# Designing a nanobody against a DPANN group glyoxalase

Target, a glyoxalase from the DPANN group: MEKEMNSVVHFEIPFDDKKRASAFYEKVFGWQLQDIEEMDYVIARTGETDPKTFMLKKIGIINGGMYKRDEKSSPTPVLVIDVPDINSKLKEIQENGGEITKEKSTIGDMGYYAQAKDTEGNIIGIWETIKK

Starting nanobody, numbered sequentially along the chain: EVQLVESGGGLVQAGGSLGLSCSASGLLVKYADMGWYRQAPGKQREFVARIDWKDDILYADTVKGRFTISRDNAKNTVYLQMNSLKPEDTAVYYCSSVFYMNILYWGQGTLVTVSS

All structures and outcomes here are computed predictions, with no experimental confirmation.

## Round 1

Q: Suppose we change the binder's tyrosine 31 to histidine. What happens to binding?

A: Predicted binding stays put. In CDR1, His31 keeps the backbone hydrogen bond to target Gln34, the packing against Ile36 and the hydrogen bond to Glu38. It gives up tyrosine's packing on Glu38 and bond to the Glu37 backbone, which seem dispensable. Tyr31 remains.

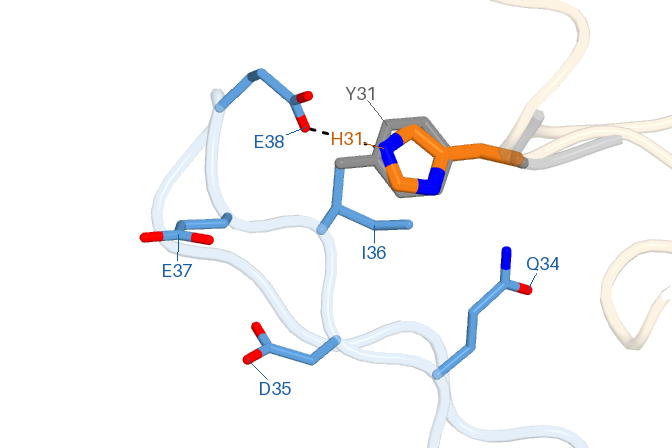
Tyrosine 31 (old, gray) to histidine (new, orange), with target residues Gln34 to Glu38 in blue. Here and below, any dashes link polar atoms that lie close in one sampled model; the text counts only contacts that most of the models share.

## Round 2

Q: Might changing leucine 58 to phenylalanine be expected to weaken binding?

A: No; binding should be similar. Either side chain at this CDR2 position rests on target Pro51. Binder Arg50 gains a hydrogen bond to the target's Asp50 backbone, and Tyr37 takes over from Asp33 in touching target Phe54, with no clear net benefit. Leu58 stays.

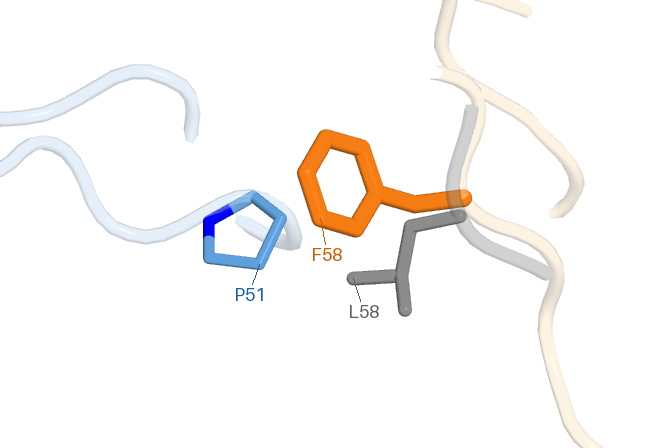
Leucine 58 to phenylalanine, beside target Pro51.

## Round 3

Q: Does changing serine 96 to proline gain or lose affinity?

A: Neither; predicted affinity is essentially unchanged. This CDR3 serine only grazes target Phe54. Proline packs against the ring, but binder Asp33 loses its own contact there, perhaps cancelling the gain. Ser96 is kept.

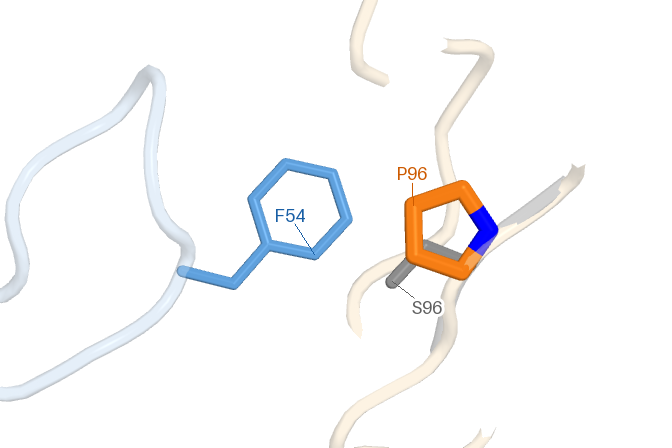
Serine 96 to proline, beside target Phe54.

## Round 4

Q: What is the predicted effect on binding of methionine 101 to phenylalanine?

A: Negative. Met101 in CDR3 lies against His10 and Trp127 on the target's strands. Phenylalanine keeps both and reaches Val80, while binder Phe99 loses target Ile36. A rigid ring may fit less comfortably than a flexible chain, so Met101 stays.

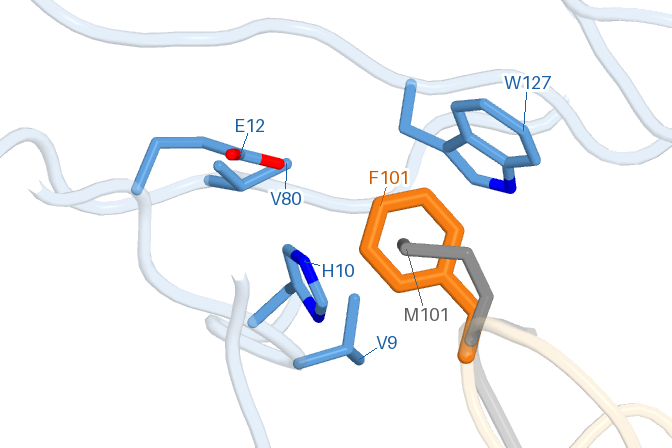
Methionine 101 to phenylalanine, with target His10, Val80 and Trp127.

## Round 5

Q: I need a binder at least as good as the best design so far. Does glycine 35 to isoleucine clear that bar?

A: Yes, it roughly matches it in the prediction. Isoleucine turns a glancing contact between CDR1 and target Phe54 into hydrophobic packing. However, binder Arg50 loses target Pro51 and Trp53 loses Gln32, which may offset this. The replacement is not carried forward.

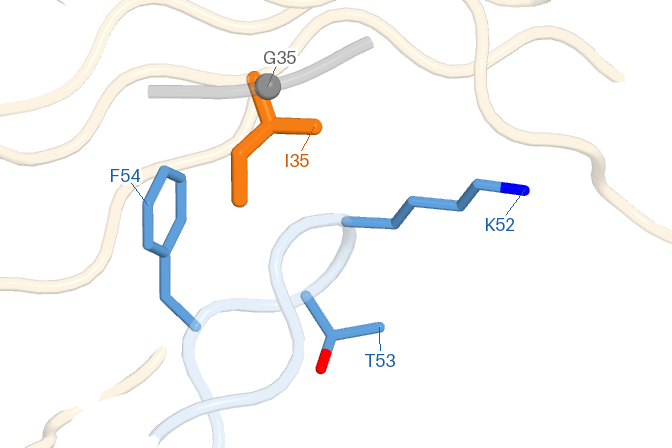
Glycine 35 to isoleucine, with target Lys52, Thr53 and Phe54.

## Round 6

Q: Do valine 98 to alanine, methionine 101 to phenylalanine, asparagine 102 to aspartate and isoleucine 103 to leucine together improve affinity?

A: No, predicted affinity is poorer. Within CDR3, Ala98 still touches target Phe54, Phe101 adds Val9 and Val80, Asp102 hydrogen-bonds to Asn63, and Leu103 adds Met110 to its contact with Thr129. Phe101 was unfavorable alone and may be responsible, but the other replacements cannot be judged separately. None is kept.

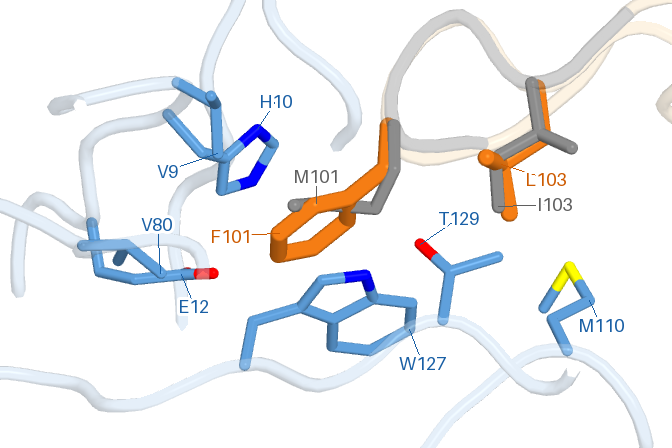
Methionine 101 to phenylalanine and isoleucine 103 to leucine, with target His10, Val80, Met110, Trp127 and Thr129.

## Round 7

Q: If we change tryptophan 53 to threonine, what happens to binding?

A: Predicted binding drops sharply. Trp53 in CDR2 spreads across the target's Gln32, Gln34 and Arg45, and threonine is probably too small to cover that surface. The variant cannot be placed reliably on the target, so its contacts are unknown. Trp53 stays.

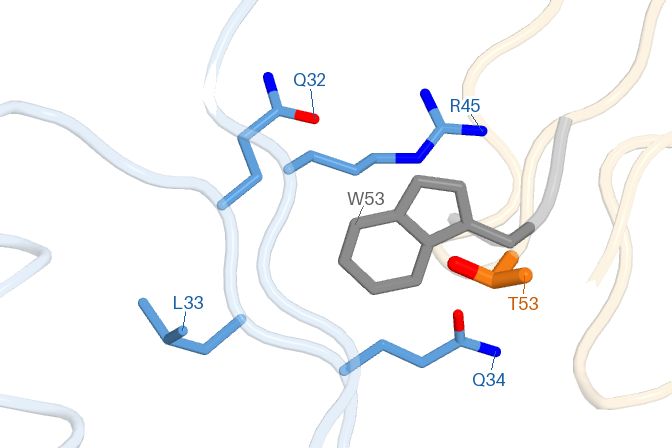
Tryptophan 53 to threonine, with target Gln32, Gln34 and Arg45.

## Round 8

Q: Might the tryptophan 53 to arginine variant bind more poorly?

A: Yes, much poorer binding is expected. Arginine hydrogen-bonds to target Gln32 and still lies against Gln34 and Arg45, but it brings a positive charge close to Arg45. The salt bridge from binder Asp33 to Arg45 also disappears. Together with the threonine result, this suggests the site wants a broad, uncharged ring. Trp53 is retained.

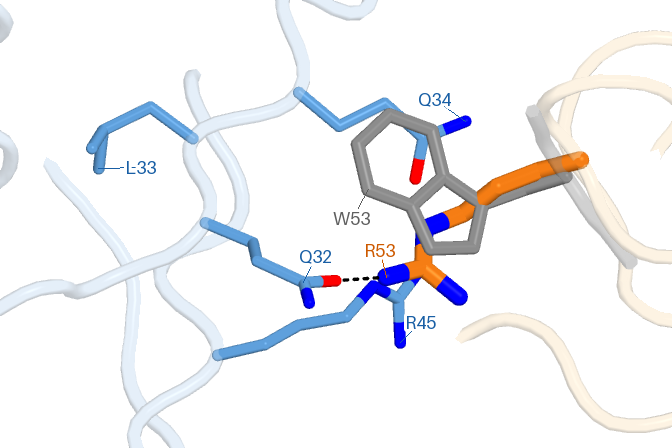
Tryptophan 53 to arginine, with target Gln32, Gln34 and Arg45.

## Round 9

Q: Tell me whether methionine 101 to isoleucine gains or loses affinity.

A: It is predicted to lose affinity. Isoleucine keeps target His10 and Trp127 and adds Val9, so lost contacts do not explain the result. Since both a ring and a branched chain fare worse, methionine's slender, flexible shape may be what suits this spot. Met101 remains.

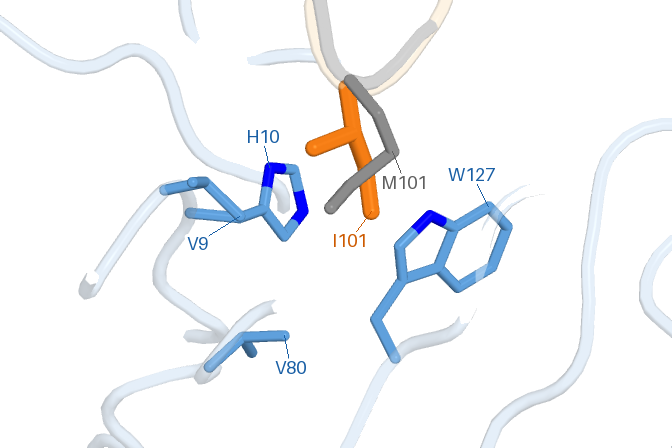
Methionine 101 to isoleucine, with target Val9, His10 and Trp127.

## Round 10

Q: What is the predicted effect of tyrosine 100 to phenylalanine on binding?

A: Positive. Tyr100 in CDR3 sits among the target's Tyr41, Met110 and Trp127. Phenylalanine holds these and adds Met39 and Ile43, while binder Phe99 also reaches Met39. Removing the hydroxyl probably lets the ring settle into these largely nonpolar surroundings. Phe100 joins the best design so far.

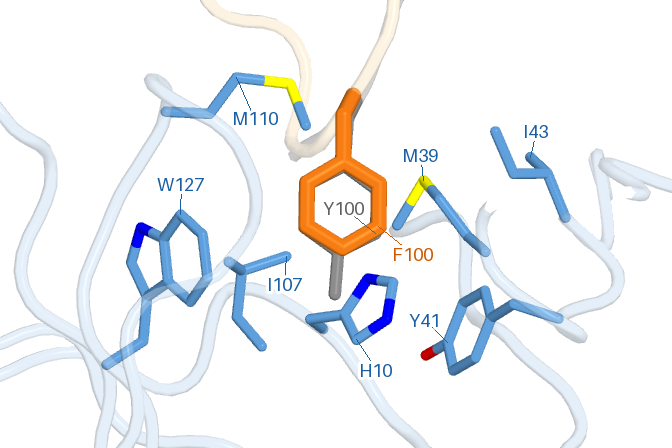
Tyrosine 100 to phenylalanine, with target Met39, Tyr41, Ile43, Met110 and Trp127.

## Round 11

Q: With Phe100 in place, is the tyrosine 31 to histidine variant at least as good as the best design so far?

A: Yes, it is predicted to be about level. Histidine again keeps target Gln34, Ile36 and the hydrogen bond to Glu38, while losing the bond to Glu37 and the packing on Glu38. Binder Phe100 slips off target Ile43 at no evident cost. Tyr31 stays for this round.

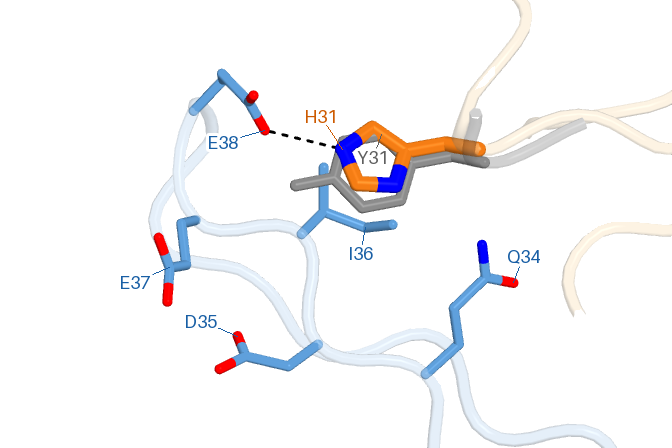
Tyrosine 31 to histidine, with target residues Gln34 to Glu38.

## Round 12

Q: Does arginine 50 to threonine give better affinity than the best design so far?

A: Yes, better affinity is predicted. Arg50 in CDR2 leans on Pro51 and Phe54 in a target loop. Threonine hydrogen-bonds to the Pro51 backbone and packs against Lys52 and Phe54. A short polar side chain seems to fit this loop more closely, and removing a positive charge near Lys52 may help. Thr50 is carried forward.

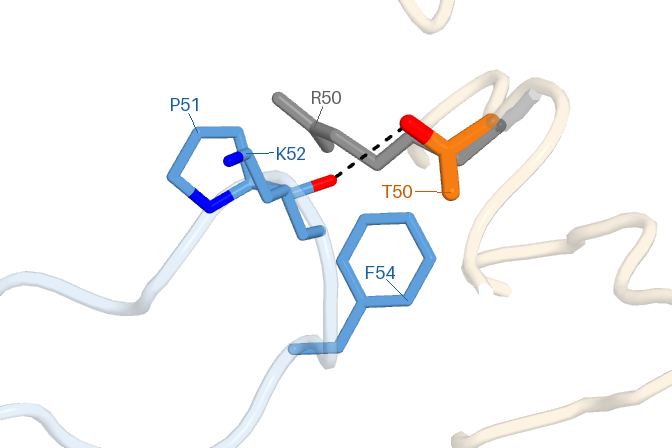
Arginine 50 to threonine, with target Pro51, Lys52 and Phe54.

## Round 13

Q: Suppose we combine tyrosine 31 to histidine, phenylalanine 100 to leucine, asparagine 102 to glutamate and leucine 104 to phenylalanine. What happens to binding?

A: Predicted binding increases. His31 makes the same contacts as in its earlier rounds. Leu100 holds target Ile43 and Met110 but gives up Met39, Tyr41 and Trp127. Glu102 keeps the hydrogen bond Asn102 now makes to target Asn63, and also packs against it. Phe104 reaches target Phe54 and Met55, where leucine had no lasting contact.

That new hydrophobic packing is a plausible contributor, and His31 alone was neutral, but no single replacement can be credited. All four are carried forward.

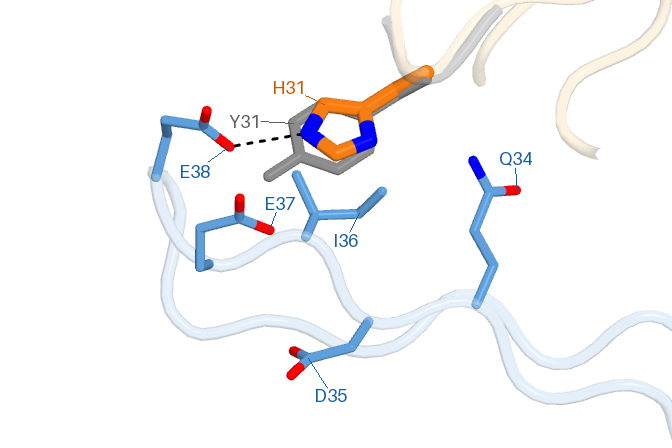
Tyrosine 31 to histidine, with target residues Gln34 to Glu38.

## Round 14

Q: Might aspartate 52 to glutamate be expected to weaken binding?

A: Yes, poorer binding is expected. Asp52 in CDR2 lies against target Phe54, whereas glutamate touches Pro51 instead, and neighboring Trp53 loses target Gln32. The charge is the same, so the extra length probably disturbs the fit. Asp52 stays.

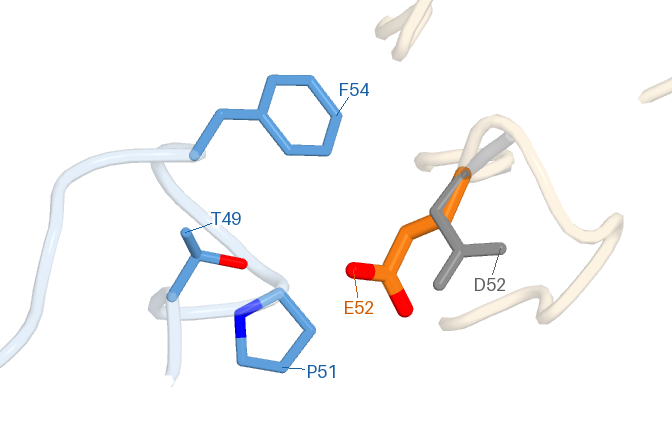
Aspartate 52 to glutamate, with target Thr49, Pro51 and Phe54.

## Round 15

Q: Does threonine 50 to glycine gain or lose affinity?

A: It loses affinity in the prediction. The hydrogen bond to target Pro51 and the packing on Lys52 vanish, leaving only a brush with Phe54. Binder Asp52 and Phe104 lose Phe54 too. Threonine therefore appears to offer more than relief from arginine's bulk and charge, and it is kept.

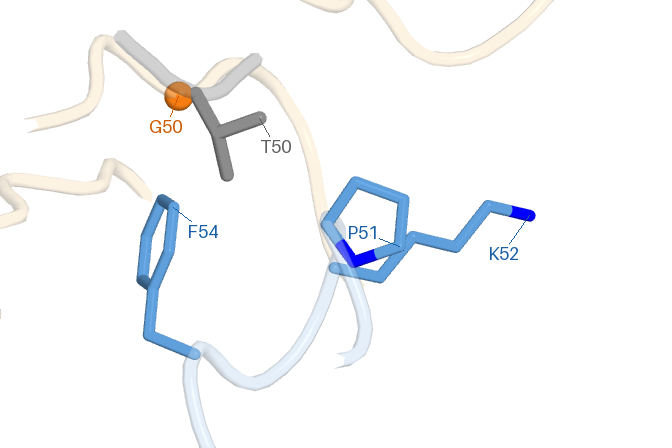
Threonine 50 to glycine, with target Pro51, Lys52 and Phe54.

## Round 16

Q: How is glycine 26 to tyrosine predicted to affect binding?

A: Neutral. Gly26 in CDR1 scarcely meets the target's Asp109, and tyrosine packs against it. A ring resting on a charged loop residue, without a hydrogen bond, probably offers little. Gly26 remains.

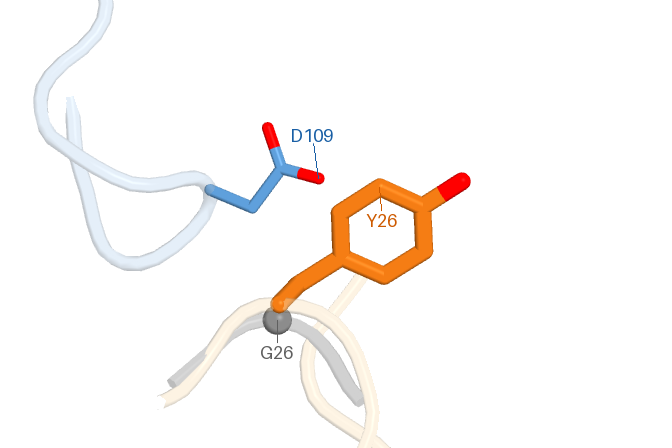
Glycine 26 to tyrosine, beside target Asp109.

## Round 17

Q: Does combining histidine 31 to asparagine, aspartate 33 to tyrosine, leucine 58 to tryptophan and tyrosine 105 to leucine at least match the best design so far?

A: No, it is predicted to fall far short. Asn31 keeps histidine's contacts, Trp58 still meets target Pro51, and Leu105 still meets Lys132. Tyr33 packs against target Arg45, Thr49 and Phe54, but cannot form aspartate's salt bridge to Arg45. In CDR2, Thr50 loses target Lys52, Asp52 loses Phe54, and Trp53 loses Gln32. The missing salt bridge is a likely culprit, though Tyr33 is not tested alone. None of these replacements is kept.

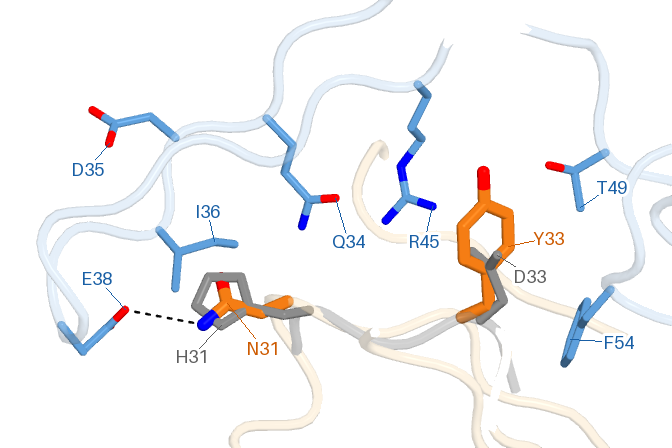
Histidine 31 to asparagine and aspartate 33 to tyrosine, with target Gln34, Ile36, Glu38, Arg45 and Phe54.

## The final design

The best design overall comes from round 13 and differs from the start at His31, Thr50, Leu100, Glu102 and Phe104. It is predicted to bind far better than the starting nanobody, with a confidently modelled interface.

Final sequence: EVQLVESGGGLVQAGGSLGLSCSASGLLVKHADMGWYRQAPGKQREFVATIDWKDDILYADTVKGRFTISRDNAKNTVYLQMNSLKPEDTAVYYCSSVFLMEIFYWGQGTLVTVSS

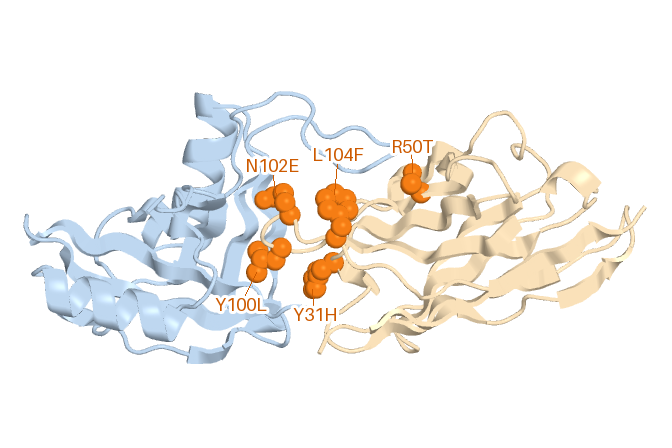
The final complex, with the target pale blue, the binder pale orange and the side chains that differ from the start as orange spheres.

## What this target wants from a binder

Around the target's Gln32, Gln34 and Arg45, the predictions favor the broad ring of binder Trp53, with Asp33 supplying a negative partner for Arg45. The largest predicted losses all involve replacing one of these two.

Along the target loop from Pro51 to Met55, they favor a close fit: Thr50 bonding to the backbone, and a short Asp52 against Phe54. Phe104 also packs here, though its benefit is seen only in combination.

On the target's nonpolar patch, they favor hydrophobic CDR3 residues. Phe99 covers Ile36, Met39, Ile43 and Met110, while flexible Met101 meets His10 and Trp127. At position 100, phenylalanine beats tyrosine, and leucine serves in the final combination. Position 31 accepts tyrosine or histidine, each hydrogen-bonding to target Glu38.

The predictions argue against a small or positive residue at binder position 53, arginine or glycine at 50, glutamate at 52, and phenylalanine or isoleucine at 101. Larger side chains at 26, 35 or 58, or proline at 96, bring no clear gain on their own, so added contact alone is a poor guide to predicted affinity.